The starting design is an antibody Fv that sits against a largely helical surface of a Capnocytophaga virulence factor, touching it with loops from both chains.

Target sequence, possibly one domain of the protein: MYAILFDIEPSVAEQNCGVPYNQVSDKITELLQGYDFVQEQEGVYFSKTASKQETINAIEALSQKDWFLLSVKKVQTFKIENWNDFTPQIDKKMQEVVFQISR

Starting design: VH: QVQLVQSGAEVKKPGSSVKVSCKASGGTFSNATFNWVRQAPGQGLEWMGGIIPLIDAANYAQKFQGRVTITADKSTSTAYMELSSLRSEDTAVYYCARREIEFTDDEEGIEVWGQGTTVTVSS VL: QSVLTQPPSASGTPGQRVTISCSGSSSNSVNAPVNWYQQLPGTAPKLLIYDNNKRSSGVPDRFSGSKSGTSASLAISGLQSEDEADYYCAAKYGIRNLWVFGGGIKLTVL

Predicted complex (target, then binder):
């Protein structure tokens, strides 16, 4: 399973693109869905089916959008062998700490 | 309406450098892409490089890497292309082209070209 | 590497439809957007088509673009004498956003 991570500062993206950040985020999500990547959380996208090359193709498609270049600080990818979502098993008070640690 | 006015024609000797300017009026200078394209006499178009002034991001065609420098001056709304170590085969018309960076997919796709700058390299 | 191949010339008669081709050589460019440019004699190039099939503002709808895999086409219907020009494809490659022009094609209207 492959992931795409990017670091976008919302205020910078809004200023440079001239739109609310949720529109930038939605457009990224829409583009990556075309490559079988699904948003797990803000700035984090997973695919259960994409190959390494298809992951690179998705990143290439993003990088060819000039508005994305104006918005992004970092773009990273990695292969995940063992991903688990413990949110349903954890008390709500602790969920935010667990996900803020997972980069 | 965006307009691009380029600097005048230049005659250069081999081994020298040339710096061509491209002044933009109208539109947002910083939130655009600027590209430099040359055309030798009787030849096709050749991309040299480009810049996004807002983020000061320049990239270059491999053929020109190390000889070309592309810069932008936001205070004067002017993009520059400098080509060093000139040869006779660098004789060409040098164009700048500007396209506004648009977020929406349904925009008009307007790209504006300068009038061209003739650079002649003669021994 | 030069990756865009165009035939050197094409011709047609007024009122006909002509198709101009542009062939890429790399599978890594399947997502590369293709632009089409018209250059009339003695003038700067003009953008006709961007993002494979979108017309630039003011371009007549008798100009259309398409792309299949690494191959792109410009179609000109209702050919007119003023369409006699050089036509270039260009594509934006890789994460570094490198532009490449095709060699150009001279269209003659007879």
């Amino acid at each position: 399973m492959y992931a795409i991570l990017f670091d976008i500062e919302p205020s910078v993206a809004e200023q440079n693109c001239g739109v609310p950040y949720n529109q930038v985020s939605d457009k990224i999500t829409e583009l990556l869905q075309g490559y079988d990547f699904v948003q797990e959380q803000e700035g984090v996208y997973f695919s259960k089916t994409a190959s390494k090359q298809e992951t690179i193709n998705a990143i290439e498609a993003l990088s060819q959008k000039d508005w994305f270049l104006l918005s992004v600080k970092k773009v990273q990818t990695f292969k995940i062998e063992n991903w688990n979502d413990f949110t349903p098993q954890i008390d709500k008070k602790m969920q935010e700490v667990v996900f803020q640690i997972s980069r | 309406q965006v307009q691009l006015v380029q600097s005048g024609a230049e005659v250069k000797k081999p081994g020298s450098s040339v710096k061509v300017s491209c002044k933009a009026s109208g539109g947002t200078f910083s939130n655009a892409t600027f590209n430099w394209v040359r055309q030798a006499p009787g030849q096709g178009l050749e991309w040299m490089g480009g810049i996004i002034p807002l983020i000061d991001a320049a990239n270059y065609a491999q053929k020109f890497q190390g000889r070309v420098t592309i810069t932008a001056d936001k205070s004067t709304s002017t993009a520059y292309m400098e080509l060093s170590s000139l040869r006779s085969e660098d004789t060409a018309v040098y164009y700048c082209a500007r396209r506004e960076i648009e977020f929406t997919d349904d925009e008009e796709g307007i790209e504006v070209w300068g009038q061209g700058t003739t650079v002649t390299v003669s021994s | 590497q030069s990756v865009l191949t165009q035939p050197p010339s094409a011709s047609g008669t007024p009122g006909q439809r002509v198709t101009i081709s542009c062939s890429g050589s790399s599978s890594n460019s399947v997502n590369a957007p293709v632009n089409w440019y018209q250059q009339l004699p003695g003038t700067a190039p003009k953008l006709l088509i961007y993002d494979n099939n979108k017309r630039s503002s003011g371009v007549p709808d008798r100009f259309s673009g398409s792309k299949s895999g690494t191959s792109a086409s410009l179609a000109i219907s209702g050919l007119q004498s003023e369409d006699e020009a050089d036509y270039y494809c260009a594509a934006k490659y890789g994460i570094r956003n490198l532009w490449v022009f095709g060699g150009g094609i001279k269209l003659t209207v007879l």

All structures and binding outcomes here are computed predictions, not measurements. Numbering is sequential along each chain.

Heavy Phe103, in CDR-H3, nestles among target Cys17, Val19, Gln23, Val24, Lys27 and Trp67, while heavy Asp105 pairs with that lysine. Heavy Leu54, Ile55 and Ile101 gather around target Leu70. Light Lys92 hydrogen-bonds to target Gln64 and forms a salt bridge with target Asp66. Light Asn31, Ile95 and Asn97 meet target Tyr35, Glu60 and Ser63, respectively. Each variant is compared with the baseline, the best design so far.

The complex bearing heavy I101V and light Y93N is predicted to be far looser than the starting one. Heavy Ile101 rests against target Asp66 and Leu70, whereas light Tyr93 only grazes target Gln64. Valine may cover the leucine less well, but the variant cannot be placed reliably on the target, so the cause stays open.

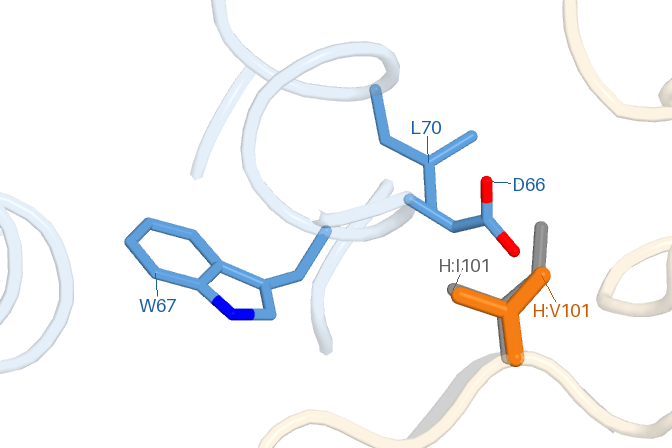
Heavy I101V beside target Asp66, Trp67 and Leu70, with the old side chain gray, the new one orange and target residues blue. In every panel, a dashed line is a polar contact in that particular model; the text goes by what most predictions agree on, which may be fewer bonds.

Should light K92S/I95Q be made, recognition is expected to deteriorate sharply. No dependable pose emerges. Serine presumably cannot replace the lysine's salt bridge to target Asp66, and glutamine puts a polar group where isoleucine lies against target Glu60.

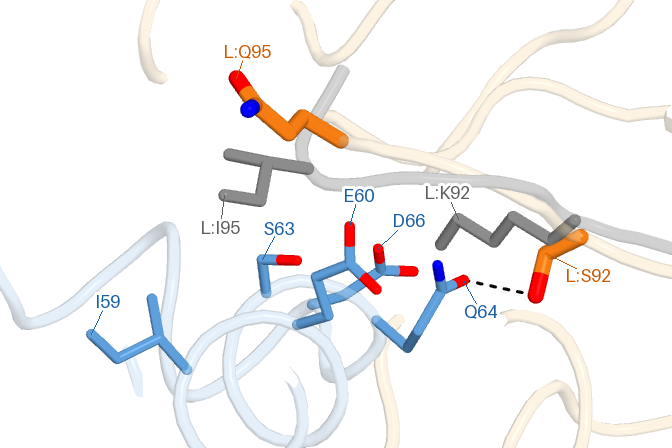
Light K92S/I95Q with target Glu60, Gln64 and Asp66.

Against the baseline, heavy T33V/G109R with light K92R wins on predicted binding and is carried forward. Light Arg92 lies against target Gln64, giving up the lysine's polar bonds. Target Asp66 instead gains a salt bridge from heavy Arg99 and a backbone hydrogen bond from heavy Glu102, despite the like charges of the two acids. Heavy Phe103 loses target Val24, and heavy Asp105 loses target Lys27. Neither heavy mutation makes substantial contact, so the benefit may lie in this rearrangement.

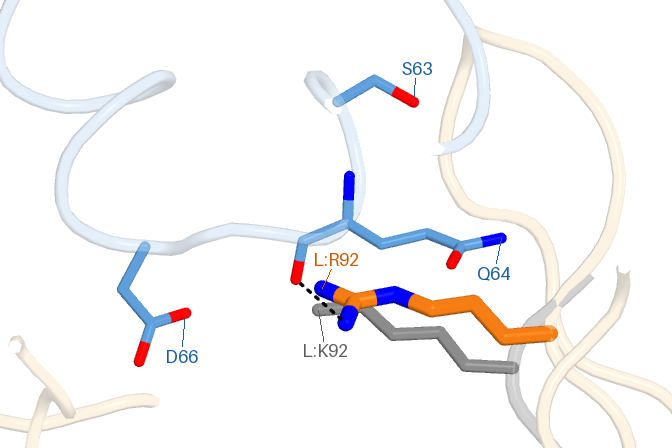
Light K92R with target Ser63, Gln64 and Asp66.

For heavy T104E with light Y93I, modelled binding is about steady, and the baseline stays. Heavy Glu104 turns a glancing contact with target Lys27 into a salt bridge, while light residue 93 has no lasting contact either way. The new ion pair may only repay the cost of shedding water.

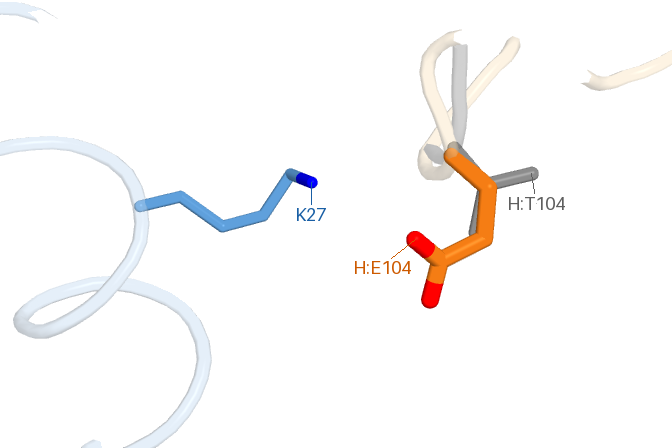
Heavy T104E with target Lys27.

Here heavy I101L/T104W is examined. Predicted binding is enhanced, and this becomes the baseline. Heavy Leu101 keeps the isoleucine's partners, target Asp66 and Leu70, and heavy Trp104 merely brushes target Val19 and Gln23. Heavy Phe103 regains target Val24, although heavy Leu54 leaves target Leu70 and heavy Asp105 loses a salt bridge to target Lys65. Together the mutations may seat the loop better.

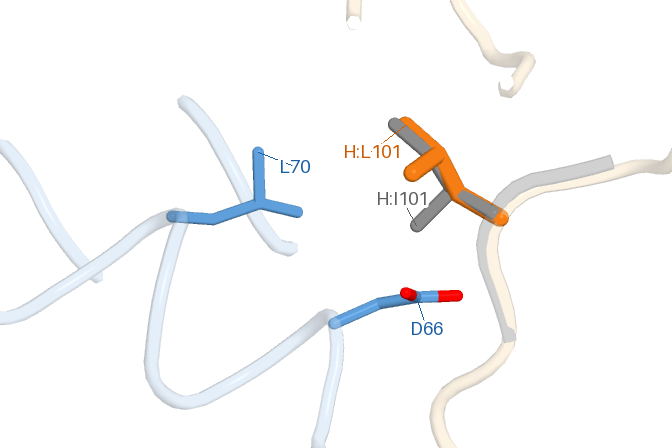
Heavy I101L with target Asp66 and Leu70.

Light N28I/N31V amounts to a neutral change in the prediction and is not kept. Light residue 28 has no stable contact. Light Val31, replacing an asparagine that skims target Asn57, meets target Tyr35, Asn57 and Glu60 and bonds through its backbone to target Gln64. Added contacts need not make a better design.

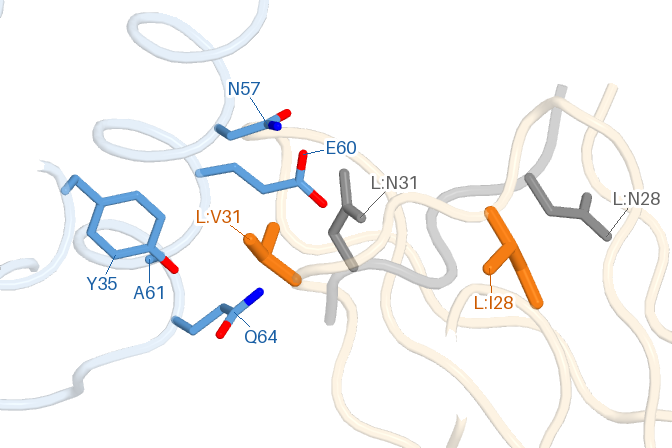
Light N28I/N31V with target Tyr35, Asn57, Glu60 and Gln64.

With heavy I55W and light N97L, the modelled complex is looser than the baseline. The tryptophan trades target Leu70 for Val72, Lys73 and a hydrogen bond to the Leu69 backbone. Light Leu97 touches target Leu69 but lacks the amide that bonds to target Ser63. Heavy Phe103 also loses its backbone bond to target Lys27, suggesting that the added bulk shifts the binder.

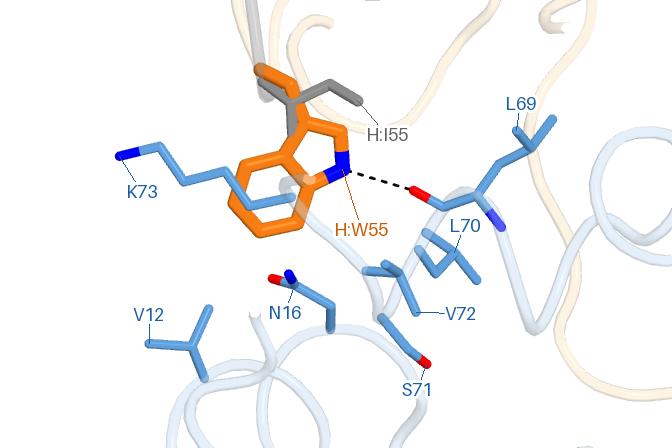
Heavy I55W near target Leu69, Leu70, Val72 and Lys73, with the old binder laid onto the new pose.

Should heavy I55M and light I95T be made, predicted recognition deteriorates greatly. Methionine keeps target Leu70 and adds Leu69, and threonine still meets target Ile59 and Glu60. Light Asn97 loses its bond to target Ser63, but the contacts hardly explain so large a drop.

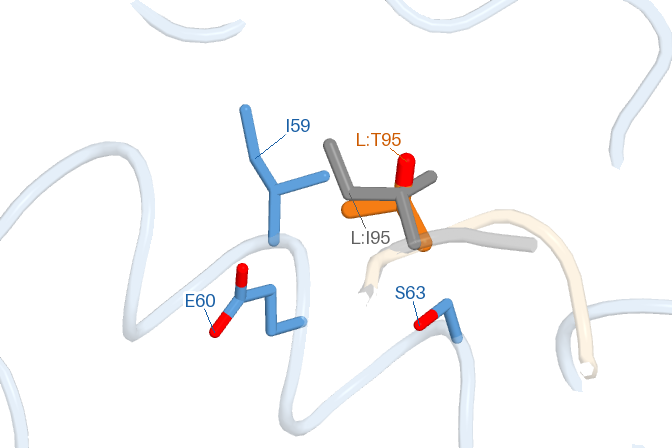
Light I95T with target Ile59, Glu60 and Ser63.

Against the baseline, heavy V33T/L101I/W104T loses on computed binding. All three restore starting residues. Heavy Thr33 still grazes target Asp66, heavy Ile101 keeps the same partners, and heavy Thr104 brushes target Lys27. Heavy Leu54 even recovers target Leu70. The result supports the earlier gain from heavy I101L/T104W, perhaps a matter of fit, without separating the two.

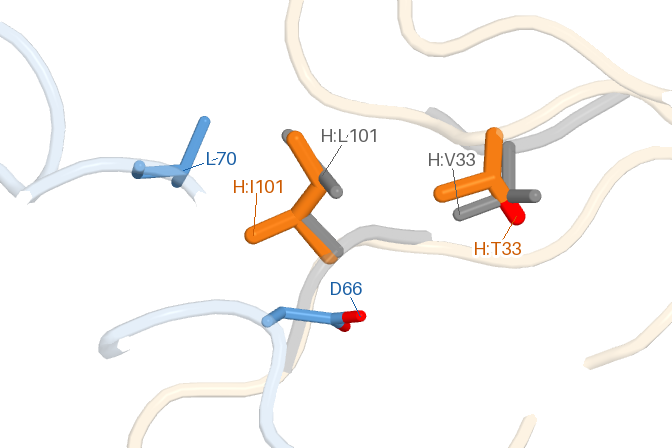
Heavy V33T/L101I with target Asp66 and Leu70.

For heavy R99K/W104L, predicted binding is much lower. The variant finds no trustworthy pose. Lysine keeps the charge but may not reproduce the grip of arginine's flat guanidinium group on target Asp66. Replacing the tryptophan near target Val19 and Gln23 could also contribute.

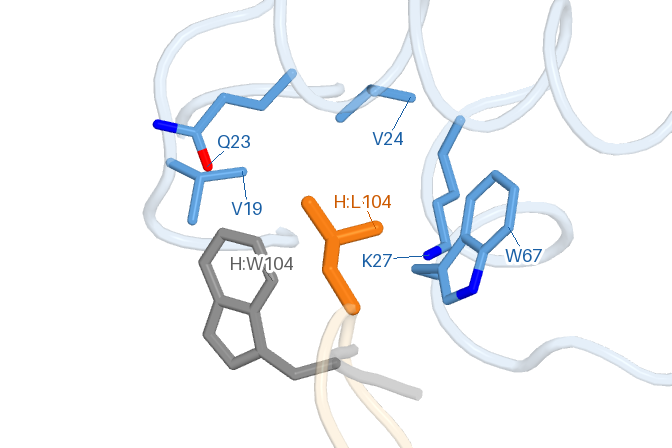
Heavy W104L with target Val19, Gln23 and Lys27.

Consider heavy L54V with light N31F, which diminishes modelled binding. Heavy Leu54, in CDR-H2, rests on target Asn16, whereas the shorter valine only skims target Asn16 and Leu70. Light Phe31 loses the asparagine's faint contact with target Asn57 and finds no lasting partner. Both loops seem to engage the target less closely.

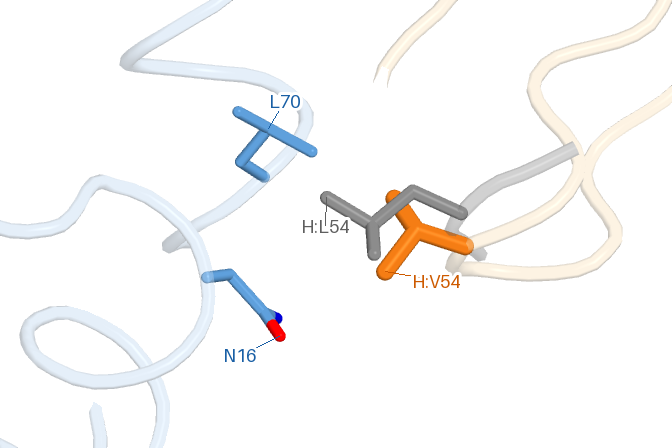
Heavy L54V with target Asn16 and Leu70.

Heavy R99H with light P33T is a large predicted setback. Histidine, shorter and mostly neutral, scarcely reaches target Asp66, and the salt bridge disappears. New hydrogen bonds from light Thr33 to target Gln64, and from light Asn31 to target Asn57 and Gln64, do not compensate. Both variants replacing heavy Arg99 suggest that it matters, though neither isolates it.

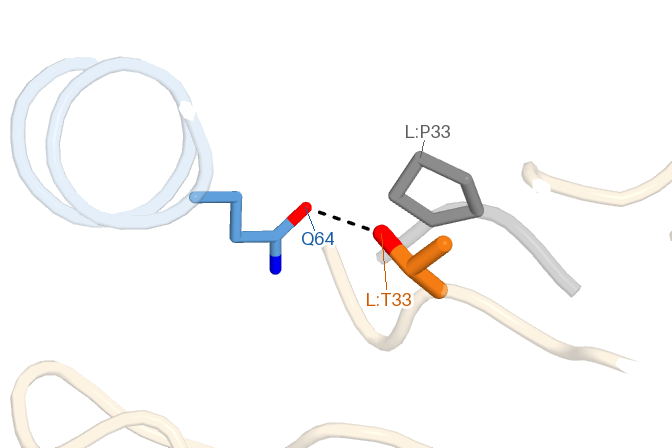
Light P33T with target Gln64.

The complex bearing heavy E102G/W104E/E107A is expected to be looser than the baseline. Glycine removes a negative charge beside target Asp66 while keeping the backbone bond. Heavy Glu104 only grazes target Lys27, and heavy residue 107 stays clear of the target. Meanwhile heavy Phe103 loses target Cys17 and its backbone bond to target Lys27. A more flexible loop, deprived of its tryptophan, may hold that ring less well.

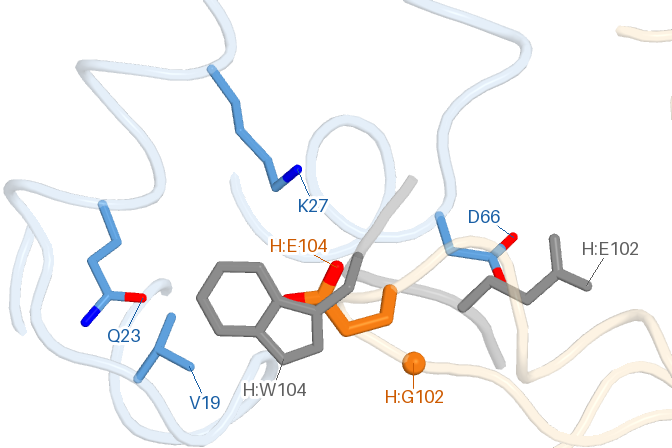
Heavy E102G/W104E with target Val19, Gln23, Lys27 and Asp66.

Should light N31V/A32V be made, predicted recognition improves, and both mutations join the baseline. Light Val31 only brushes target Asn57 and Glu60, but light Val32 settles against target Glu60, where the alanine merely skims target Gln64. Light Ile95 gains a backbone bond to that glutamate, while light Asn97 loses its bond to target Ser63. The valines may help CDR-L1 cover the glutamate's nonpolar stem. Since light N31V brings no gain alongside N28I, the benefit plausibly comes from A32V or from the pairing.

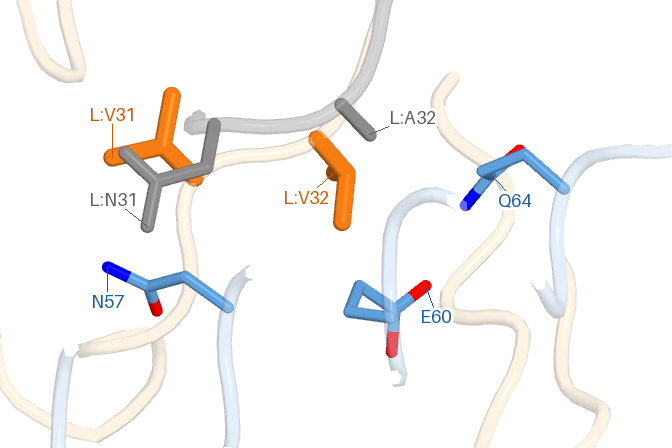
Light N31V/A32V with target Asn57, Glu60 and Gln64.

Against the baseline, heavy L101I/F103Y loses by a wide margin on computed binding. Isoleucine retains target Asp66 and Leu70, but tyrosine loses target Gln23 and Val24. The bonds from light Arg92 to target Ser63 and from light Ile95 to target Glu60 also disappear. The added hydroxyl may suit this largely nonpolar pocket poorly, although the return to isoleucine could share the blame.

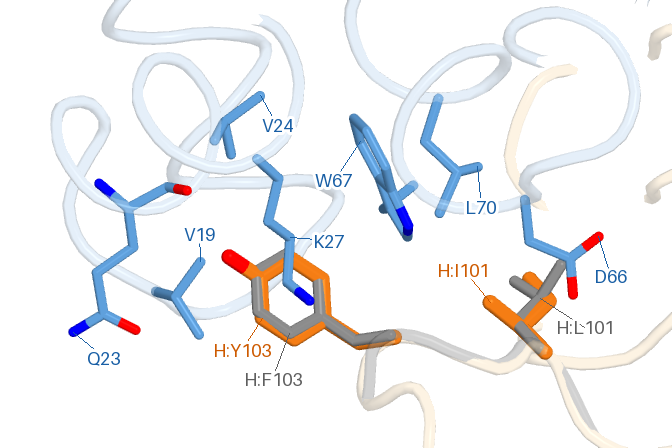
Heavy L101I/F103Y with target Val19, Gln23, Val24, Lys27, Trp67 and Leu70.

For light R92N/I95Y, modelled binding is lower. Asparagine keeps the backbone bond to target Gln64 but not the bond that arginine now makes to the target Ser63 backbone. Tyrosine exchanges target Ile59 for Ile56, and its backbone bond moves from target Glu60 to Ser63. A shorter side chain and a bulkier one together may unseat CDR-L3.

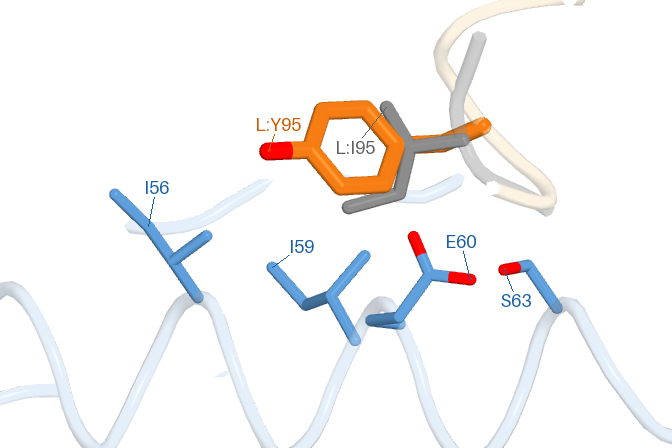
Light I95Y with target Ile56, Ile59, Glu60 and Ser63.

Here light V30E/R92K/I95L is examined. Predicted binding is essentially unaffected, and the baseline stays. Light Glu30 gives up the valine's contact with target Glu60, as like charges might, and light Lys92 retains only the backbone bond to target Gln64. Light Leu95 reproduces the isoleucine's contacts with target Ile59 and Glu60. The conservative CDR-L3 mutations appear tolerable.

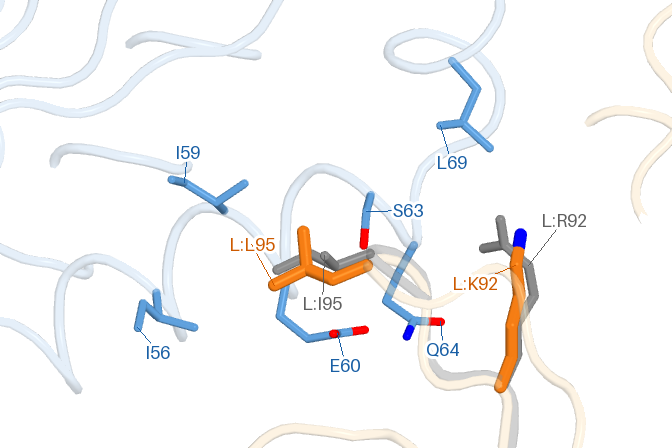
Light R92K/I95L with target Ile59, Glu60, Ser63 and Gln64.

Heavy E102S with light V31F/Y93I amounts to a severe setback in the prediction. Serine keeps the backbone bond to target Asp66 without the like charge. Light Phe31 only grazes target Tyr35 and Asn57, and light Ile93 skims target Gln64. Nearby, light Val32 loses target Glu60, light Pro33 loses target Gln64, and light Arg92 loses its bond to target Ser63. Disturbed packing of the light loops may outweigh any relief of charge repulsion.

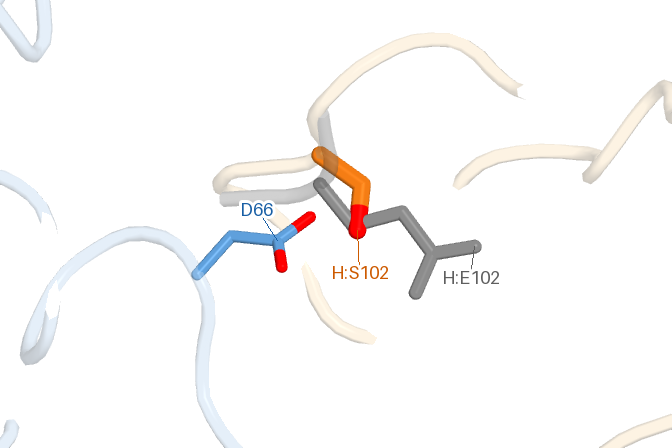
Heavy E102S with target Asp66.

The best design overall carries heavy T33V/I101L/T104W/G109R and light N31V/A32V/K92R. It is predicted to bind far better than the starting design, with a confidently modelled interface.

Final design: VH: QVQLVQSGAEVKKPGSSVKVSCKASGGTFSNAVFNWVRQAPGQGLEWMGGIIPLIDAANYAQKFQGRVTITADKSTSTAYMELSSLRSEDTAVYYCARRELEFWDDEERIEVWGQGTTVTVSS VL: QSVLTQPPSASGTPGQRVTISCSGSSSNSVVVPVNWYQQLPGTAPKLLIYDNNKRSSGVPDRFSGSKSGTSASLAISGLQSEDEADYYCAARYGIRNLWVFGGGIKLTVL

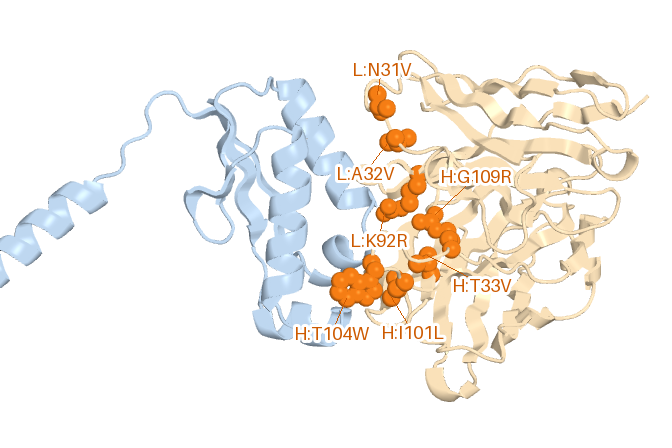
The whole final complex, with the target pale blue, the binder pale orange and side chains that differ from the start as orange spheres.

The predictions favor an interface anchored by CDR-H3: phenylalanine at heavy 103 in the pocket by target Val24 and Trp67, arginine at heavy 99 opposite target Asp66, and leucine at heavy 101 against target Leu70, accompanied by tryptophan at heavy 104. Aliphatic heavy Leu54 and Ile55 cover target Asn16 and Leu70, and heavy Asp105 pairs with target Lys27. On the light chain, they favor valines at 31 and 32 near target Glu60, a long basic side chain at 92, and isoleucine or leucine at 95.

Because the mutations come in groups, the cautions are inferences. The predictions disfavor variants that replace heavy Arg99, add a hydroxyl to heavy Phe103, shorten heavy 54 or 101, put phenylalanine at light 31, or make light 95 polar or aromatic. They reward a snug fit of the existing loops more consistently than extra contacts at the rim.